Target, a Crp-like helix-turn-helix domain-containing protein from Desulforamulus putei: MNMVKVLGDLLKSSFTIINSLVFKETYLRLAEFLVHAAEDIGIPVQQGIKLELGLTTEEIALMVGATRQTVSVFLNDLQKSGILEKVNRRTILIKDLKKLQGIESGF

Starting antibody Fv, numbered sequentially along each chain: VH: EVQLVQSGAEVKKPGESLKISCKGSGYTFTDYYIGWVRQMPGKGLEWMGIIDPEDSKTRYSPSFQGQVTISADKSISTAYLQWSSLKASDTAMYYCARNDRDRVTYDFWGQGTLVTVSS VL: DIQMTQSPSSLSASVGDRVTITCRASQSIFKALNWYQQKPGKAPKLLIYAADNLESGVPSRFSGSGSGTDFTLTISSLQPEDFATYYCQQIADDNFTFGQGTKVEVK

All structures and outcomes here are computed, so each verdict reflects a modelled interface rather than a laboratory measurement.

## Design 1

Problem: How does heavy Y33R with light F96S compare with the starting design?

Solution: The pair is predicted to be severely deleterious. Originally, heavy Tyr33 hydrogen-bonds to target Glu58 and rests against Glu58 and Arg68, while light Phe96 lies against target Gln69. The variant cannot be placed reliably on the target. A new positive charge near Arg68 or the loss of aromatic bulk could be responsible.

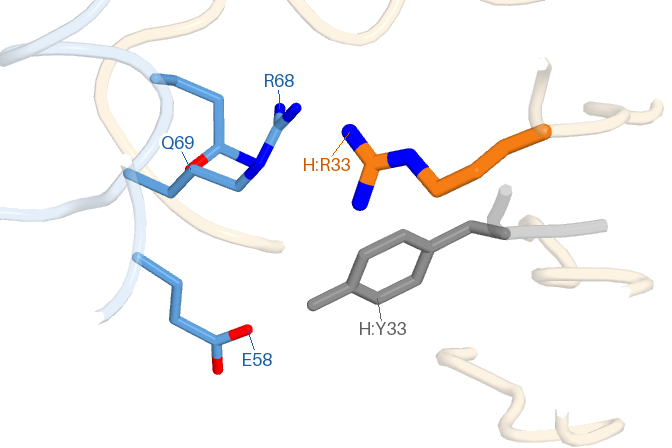
Heavy Y33R near target Glu58, Arg68 and Gln69, with the old side chain gray, the new one orange and target residues blue. Dashes in these pictures mark polar contacts in a single prediction; the text goes by what most predictions agree on, which may be fewer bonds.

## Design 2

Problem: What does heavy D102Q do in CDR-H3?

Solution: It is expected to hurt badly. Heavy Asp102 hydrogen-bonds to target Thr57, makes a backbone hydrogen bond with Ser72 and forms a salt bridge with Lys86. Glutamine is longer and uncharged, and no dependable complex emerges with it, suggesting that this site needs a short, acidic side chain.

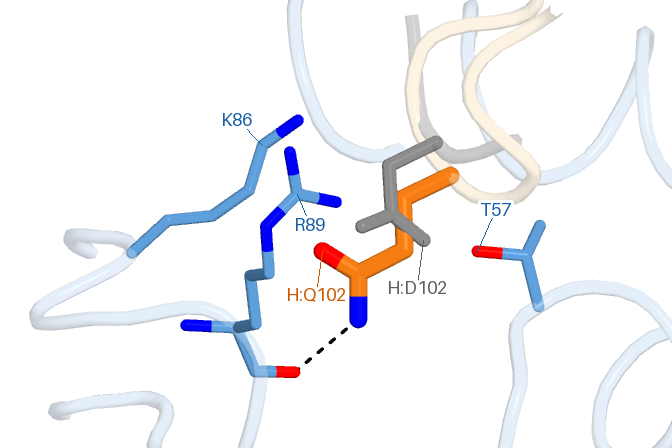
Heavy D102Q with target Thr57, Lys86 and Arg89.

## Design 3

Problem: How does light I29R/N53K fare?

Solution: It underperforms heavily in silico. Light Ile29 only grazes target Asn19 and Phe23, while light Asn53 hydrogen-bonds to target Asn76. The variant's binding mode is uncertain. Arginine might disturb the shape of CDR-L1, or lysine might lose the hydrogen bond and repel nearby target Lys80.

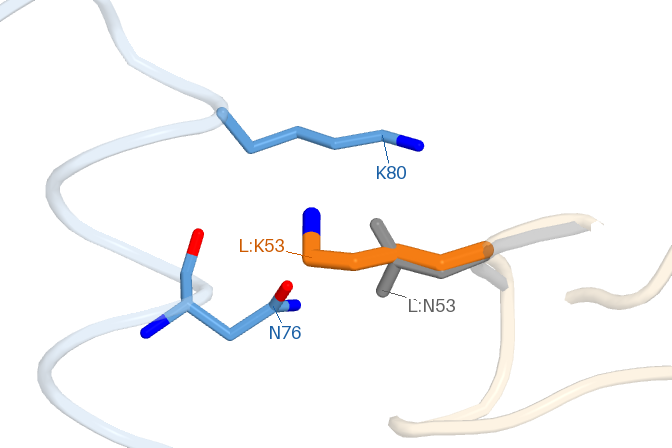
Light N53K, overlaid on the earlier design's pose, with target Asn76 and Lys80.

## Design 4

Problem: What follows from the conservative pair light K31R/I91V?

Solution: The prediction is strongly damaging. Light Lys31 forms a salt bridge with target Asp77, and light Ile91 meets target Gln69 through packing and a backbone hydrogen bond. Arginine keeps the charge and valine stays nonpolar, yet the variant finds no convincing placement. The old contacts do not explain so large a loss.

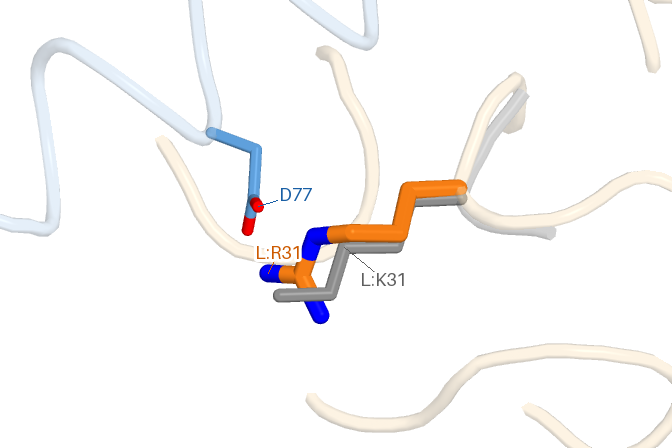
Light K31R, overlaid on the earlier design's pose, with target Asp77.

## Design 5

Problem: What is the effect of light F30R/D93E?

Solution: A large loss is predicted. Light Phe30 nestles among target Phe23, Val73, Phe74 and Asp77, and light Asp93 has a backbone hydrogen bond with target Gln69. The variant's position on the target is unresolved. Putting charged arginine into a mostly hydrophobic patch is a plausible cause, although the longer acid at light 93 may contribute.

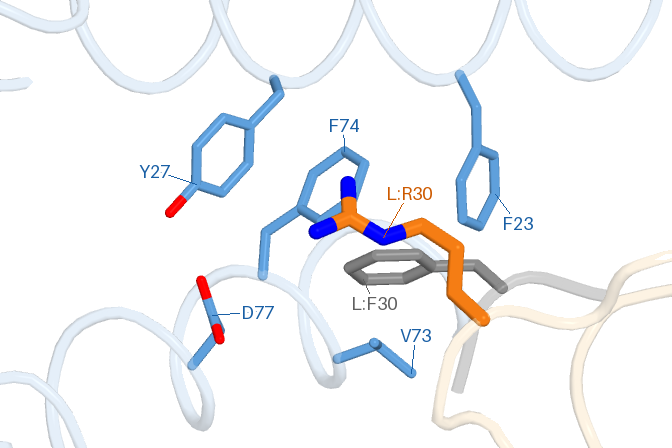
Light F30R with target Phe23, Tyr27, Val73, Phe74 and Asp77.

## Design 6

Problem: Does light S28Y in CDR-L1 help or hurt?

Solution: It is expected to help. Light Ser28 offers only a backbone hydrogen bond with target Asn19. Tyrosine instead lies along a target helix, against Asn19, Ser20 and Phe23, probably extending the packing that light Phe30 provides. This design becomes the current lead.

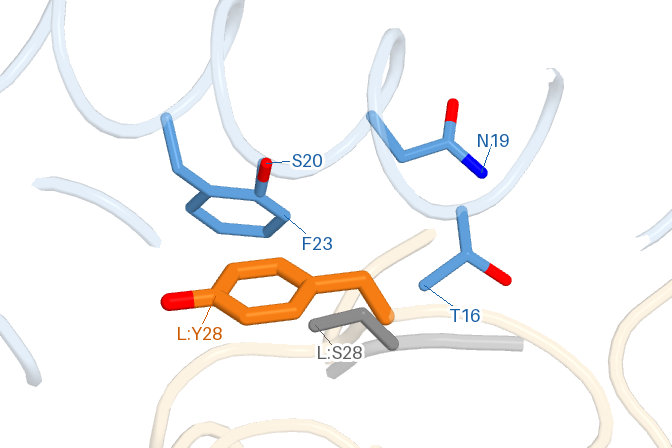
Light S28Y with target Thr16, Asn19, Ser20 and Phe23.

## Design 7

Problem: How does the current lead respond to light F30L/Y49H?

Solution: The pair is predicted to be highly deleterious. In the lead, light Phe30 contacts target Phe23, Tyr27, Val73, Phe74 and Asp77, whereas light Tyr49, a framework residue, just brushes target Asn76. No trustworthy arrangement is found for the variant. Together with Design 5, this suggests that the patch prefers an aromatic ring, though neither design changes Phe30 alone.

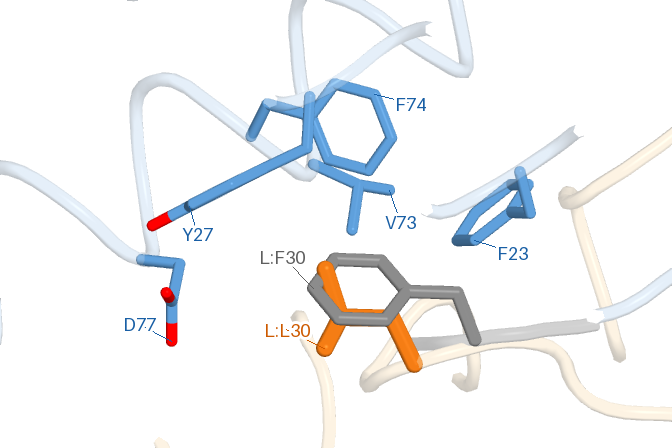
Light F30L with target Phe23, Tyr27, Val73, Phe74 and Asp77.

## Design 8

Problem: What happens when heavy N99E is combined with light F96W?

Solution: The combination outperforms the current lead in silico. Heavy Glu99 forms a salt bridge with target Arg68, where asparagine made a hydrogen bond. Light Trp96 only skims Arg68 and Gln69, whereas phenylalanine packed against Gln69.

Elsewhere, light Tyr28 reaches target Thr16, and light Tyr28 and Phe30 both meet target Phe107. Heavy Asp100 loses its backbone hydrogen bond with Arg68, and light Ile91 its packing against Gln69. The charge pairing is an appealing explanation, but neither substitution is isolated. Both carry forward in the new lead.

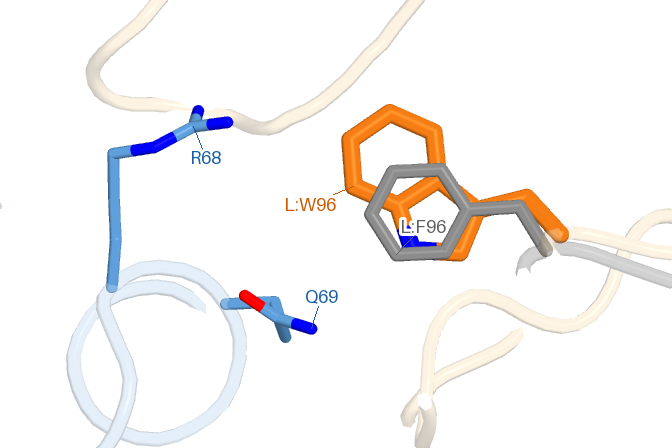
Light F96W with target Arg68 and Gln69.

## Design 9

Problem: What results from heavy D102G/V104G in CDR-H3?

Solution: The pair is expected to hurt greatly. In the current lead, heavy Asp102 hydrogen-bonds to target Thr57 and pairs with target Arg89; glycine retains only the backbone hydrogen bond with Ser72. Heavy Val104 packs against target Arg68 and Gln69, while glycine scarcely reaches Gln69.

Light Tyr28 and Phe30 also lose the packing gained in Design 8. A new hydrogen bond from light Gln27 to target Asn19 and restored packing by light Ile91 do not compensate. The glycines probably both remove anchors and loosen the loop.

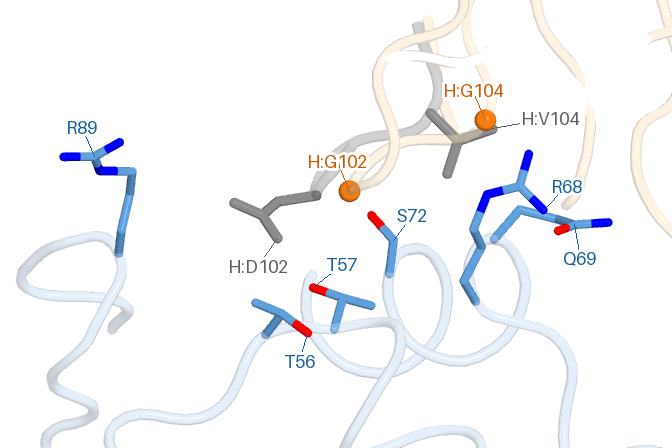
Heavy D102G/V104G with target Thr57, Arg68, Gln69, Ser72 and Arg89.

## Design 10

Problem: What does shortening an acid with heavy E99D do?

Solution: It is predicted to be neutral. Aspartate keeps the salt bridge with target Arg68. Heavy Asp100 regains its backbone hydrogen bond with Arg68, while light Tyr28 loses touch with target Thr16. Either acid seems to have enough reach, and the current lead keeps Glu99.

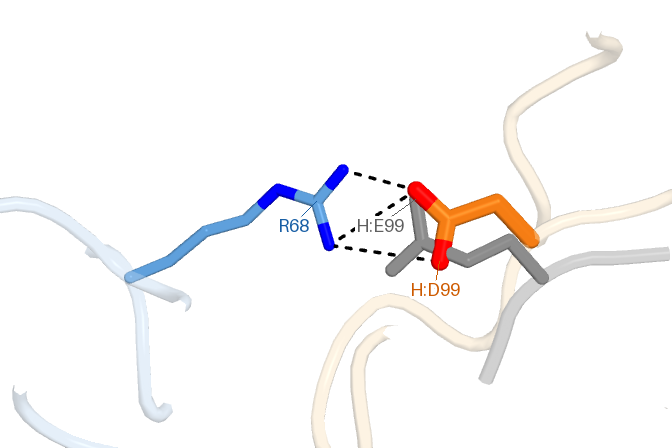
Heavy E99D with target Arg68.

## Design 11

Problem: How does light A50S/D52G in CDR-L2 compare with the current lead?

Solution: The pair is predicted to be tolerated, with no clear gain. Light Ser50 preserves alanine's packing against target Asn76 and adds a hydrogen bond to it. Light Gly52 gives up aspartate's packing against target Lys80 but keeps the backbone hydrogen bond. The effects may be small or may cancel, and neither substitution is kept.

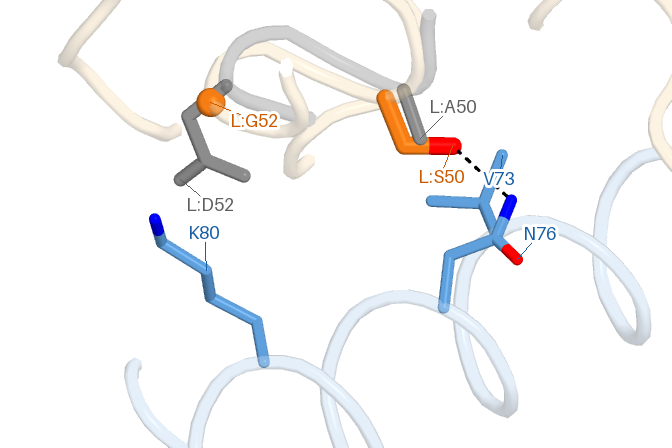
Light A50S/D52G with target Val73, Asn76 and Lys80.

## Design 12

Problem: What does heavy Y33L/R103N do to the current lead?

Solution: It is predicted to be advantageous. Heavy Arg103 hardly contacts target Ser72, whereas asparagine makes a backbone hydrogen bond there and hydrogen-bonds to target Asn76 and Lys86. Heavy Leu33 gives up tyrosine's hydrogen bond to target Glu58 and only grazes Arg68.

A compact, neutral amide plausibly suits the neighborhood of Lys86 better than a long cation, though the two effects are not separated. Both substitutions enter the current lead.

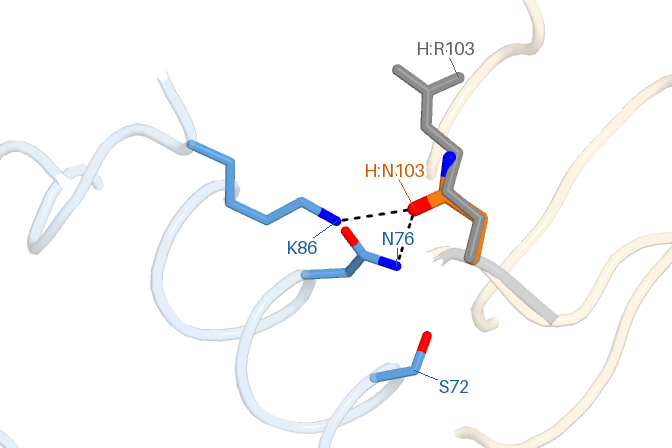
Heavy R103N with target Ser72, Asn76 and Lys86.

## Design 13

Problem: How does heavy V104A with light K31M fare?

Solution: It underperforms the current lead in silico. Light Lys31 both packs against target Asp77 and forms a salt bridge with it, while uncharged methionine merely brushes Val73 and Asp77. Heavy Ala104 still rests on target Gln69, and light Trp96 now does too. The lost salt bridge is the most visible cost, but the smaller residue at heavy 104 may also matter.

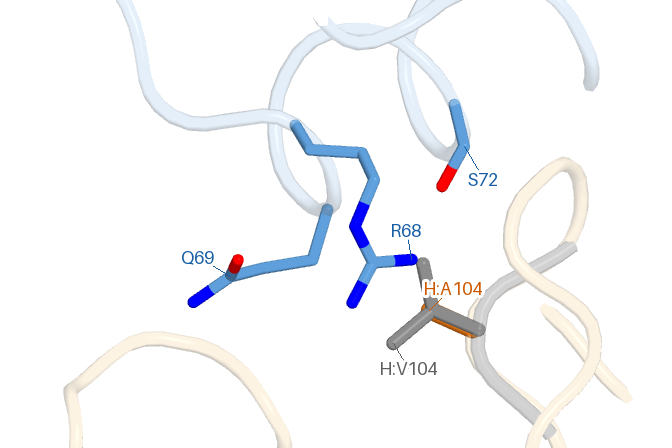
Heavy V104A with target Arg68, Gln69 and Ser72.

## Design 14

Problem: What does heavy V104G do on its own?

Solution: It is predicted to be deleterious. Valine's packing against target Gln69 disappears, leaving glycine in faint contact with Ser72, and a hydrogen bond from light Gln27 to target Asn19 does not make up for it. The valine side chain probably fills space or steadies CDR-H3. The loss is milder than in Design 9, consistent with a role for heavy Asp102 there, although the leads differ.

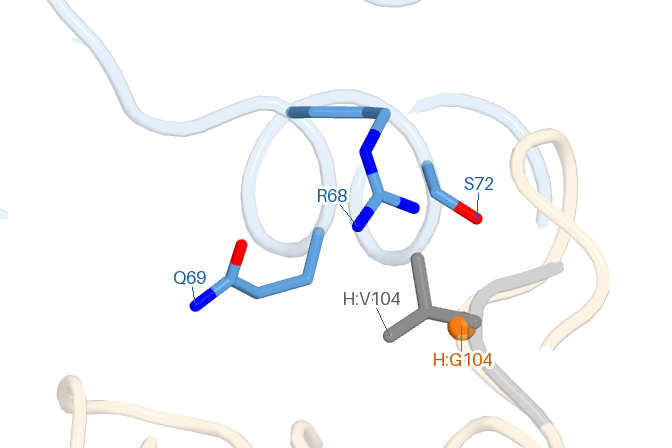
Heavy V104G with target Arg68, Gln69 and Ser72.

## Design 15

Problem: What is the effect of light I91D in CDR-L3?

Solution: It is expected to hurt. Isoleucine and aspartate both touch target Gln69 and Val73 only lightly, but neighboring contacts shift. Heavy Asn103 loses its hydrogen bond to target Asn76, and light Asp93 its backbone hydrogen bond with Gln69, while heavy Val104 gains packing against Arg68 and Ser72. An unpaired charge here may unsettle the surrounding loops.

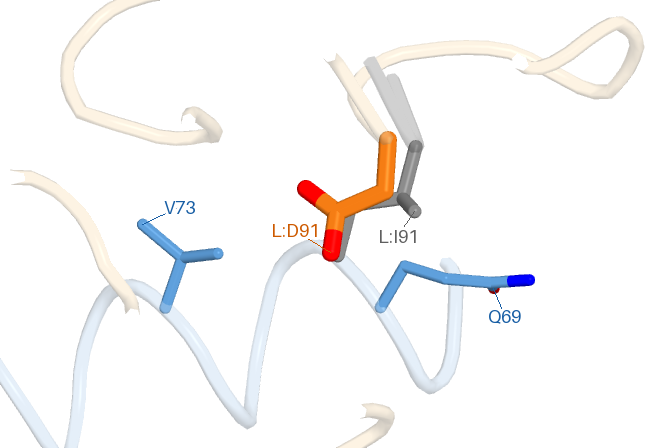
Light I91D with target Gln69 and Val73.

## What the predictions favor

The best overall is Design 12, carrying heavy Y33L/N99E/R103N and light S28Y/F96W. It far outperforms the starting design in silico, and its interface is modelled with confidence.

Its sequence: VH: EVQLVQSGAEVKKPGESLKISCKGSGYTFTDYLIGWVRQMPGKGLEWMGIIDPEDSKTRYSPSFQGQVTISADKSISTAYLQWSSLKASDTAMYYCAREDRDNVTYDFWGQGTLVTVSS VL: DIQMTQSPSSLSASVGDRVTITCRASQYIFKALNWYQQKPGKAPKLLIYAADNLESGVPSRFSGSGSGTDFTLTISSLQPEDFATYYCQQIADDNWTFGQGTKVEVK

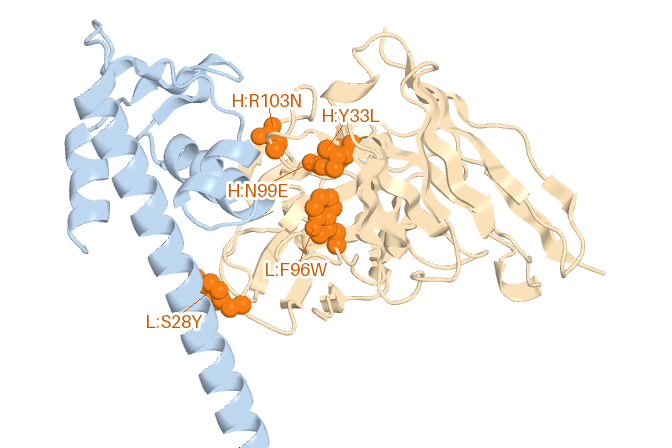
The final complex, with the target pale blue, the binder pale orange and side chains that differ from the start as orange spheres.

On the light chain, the predictions favor aromatic rings: Tyr28 along target Thr16, Asn19, Ser20 and Phe23, and Phe30 against the patch of target Phe23, Tyr27, Val73 and Phe74. Light Lys31 supplies a positive charge for target Asp77.

On the heavy chain, they favor either acid at position 99 for target Arg68, and Asp102 for target Thr57 and the basic residues Lys86 or Arg89. A small amide at 103 suits target Asn76 and Lys86, and valine at 104 covers target Gln69. Light 50 and 52 appear more forgiving.

The predictions disfavor glutamine at heavy 102, glycine at heavy 104 and aspartate at light 91, each tested alone. Replacing light Phe30 or Lys31, or adding positive charge at heavy 33, light 29 or light 53, also looks risky, though that evidence comes only from paired substitutions.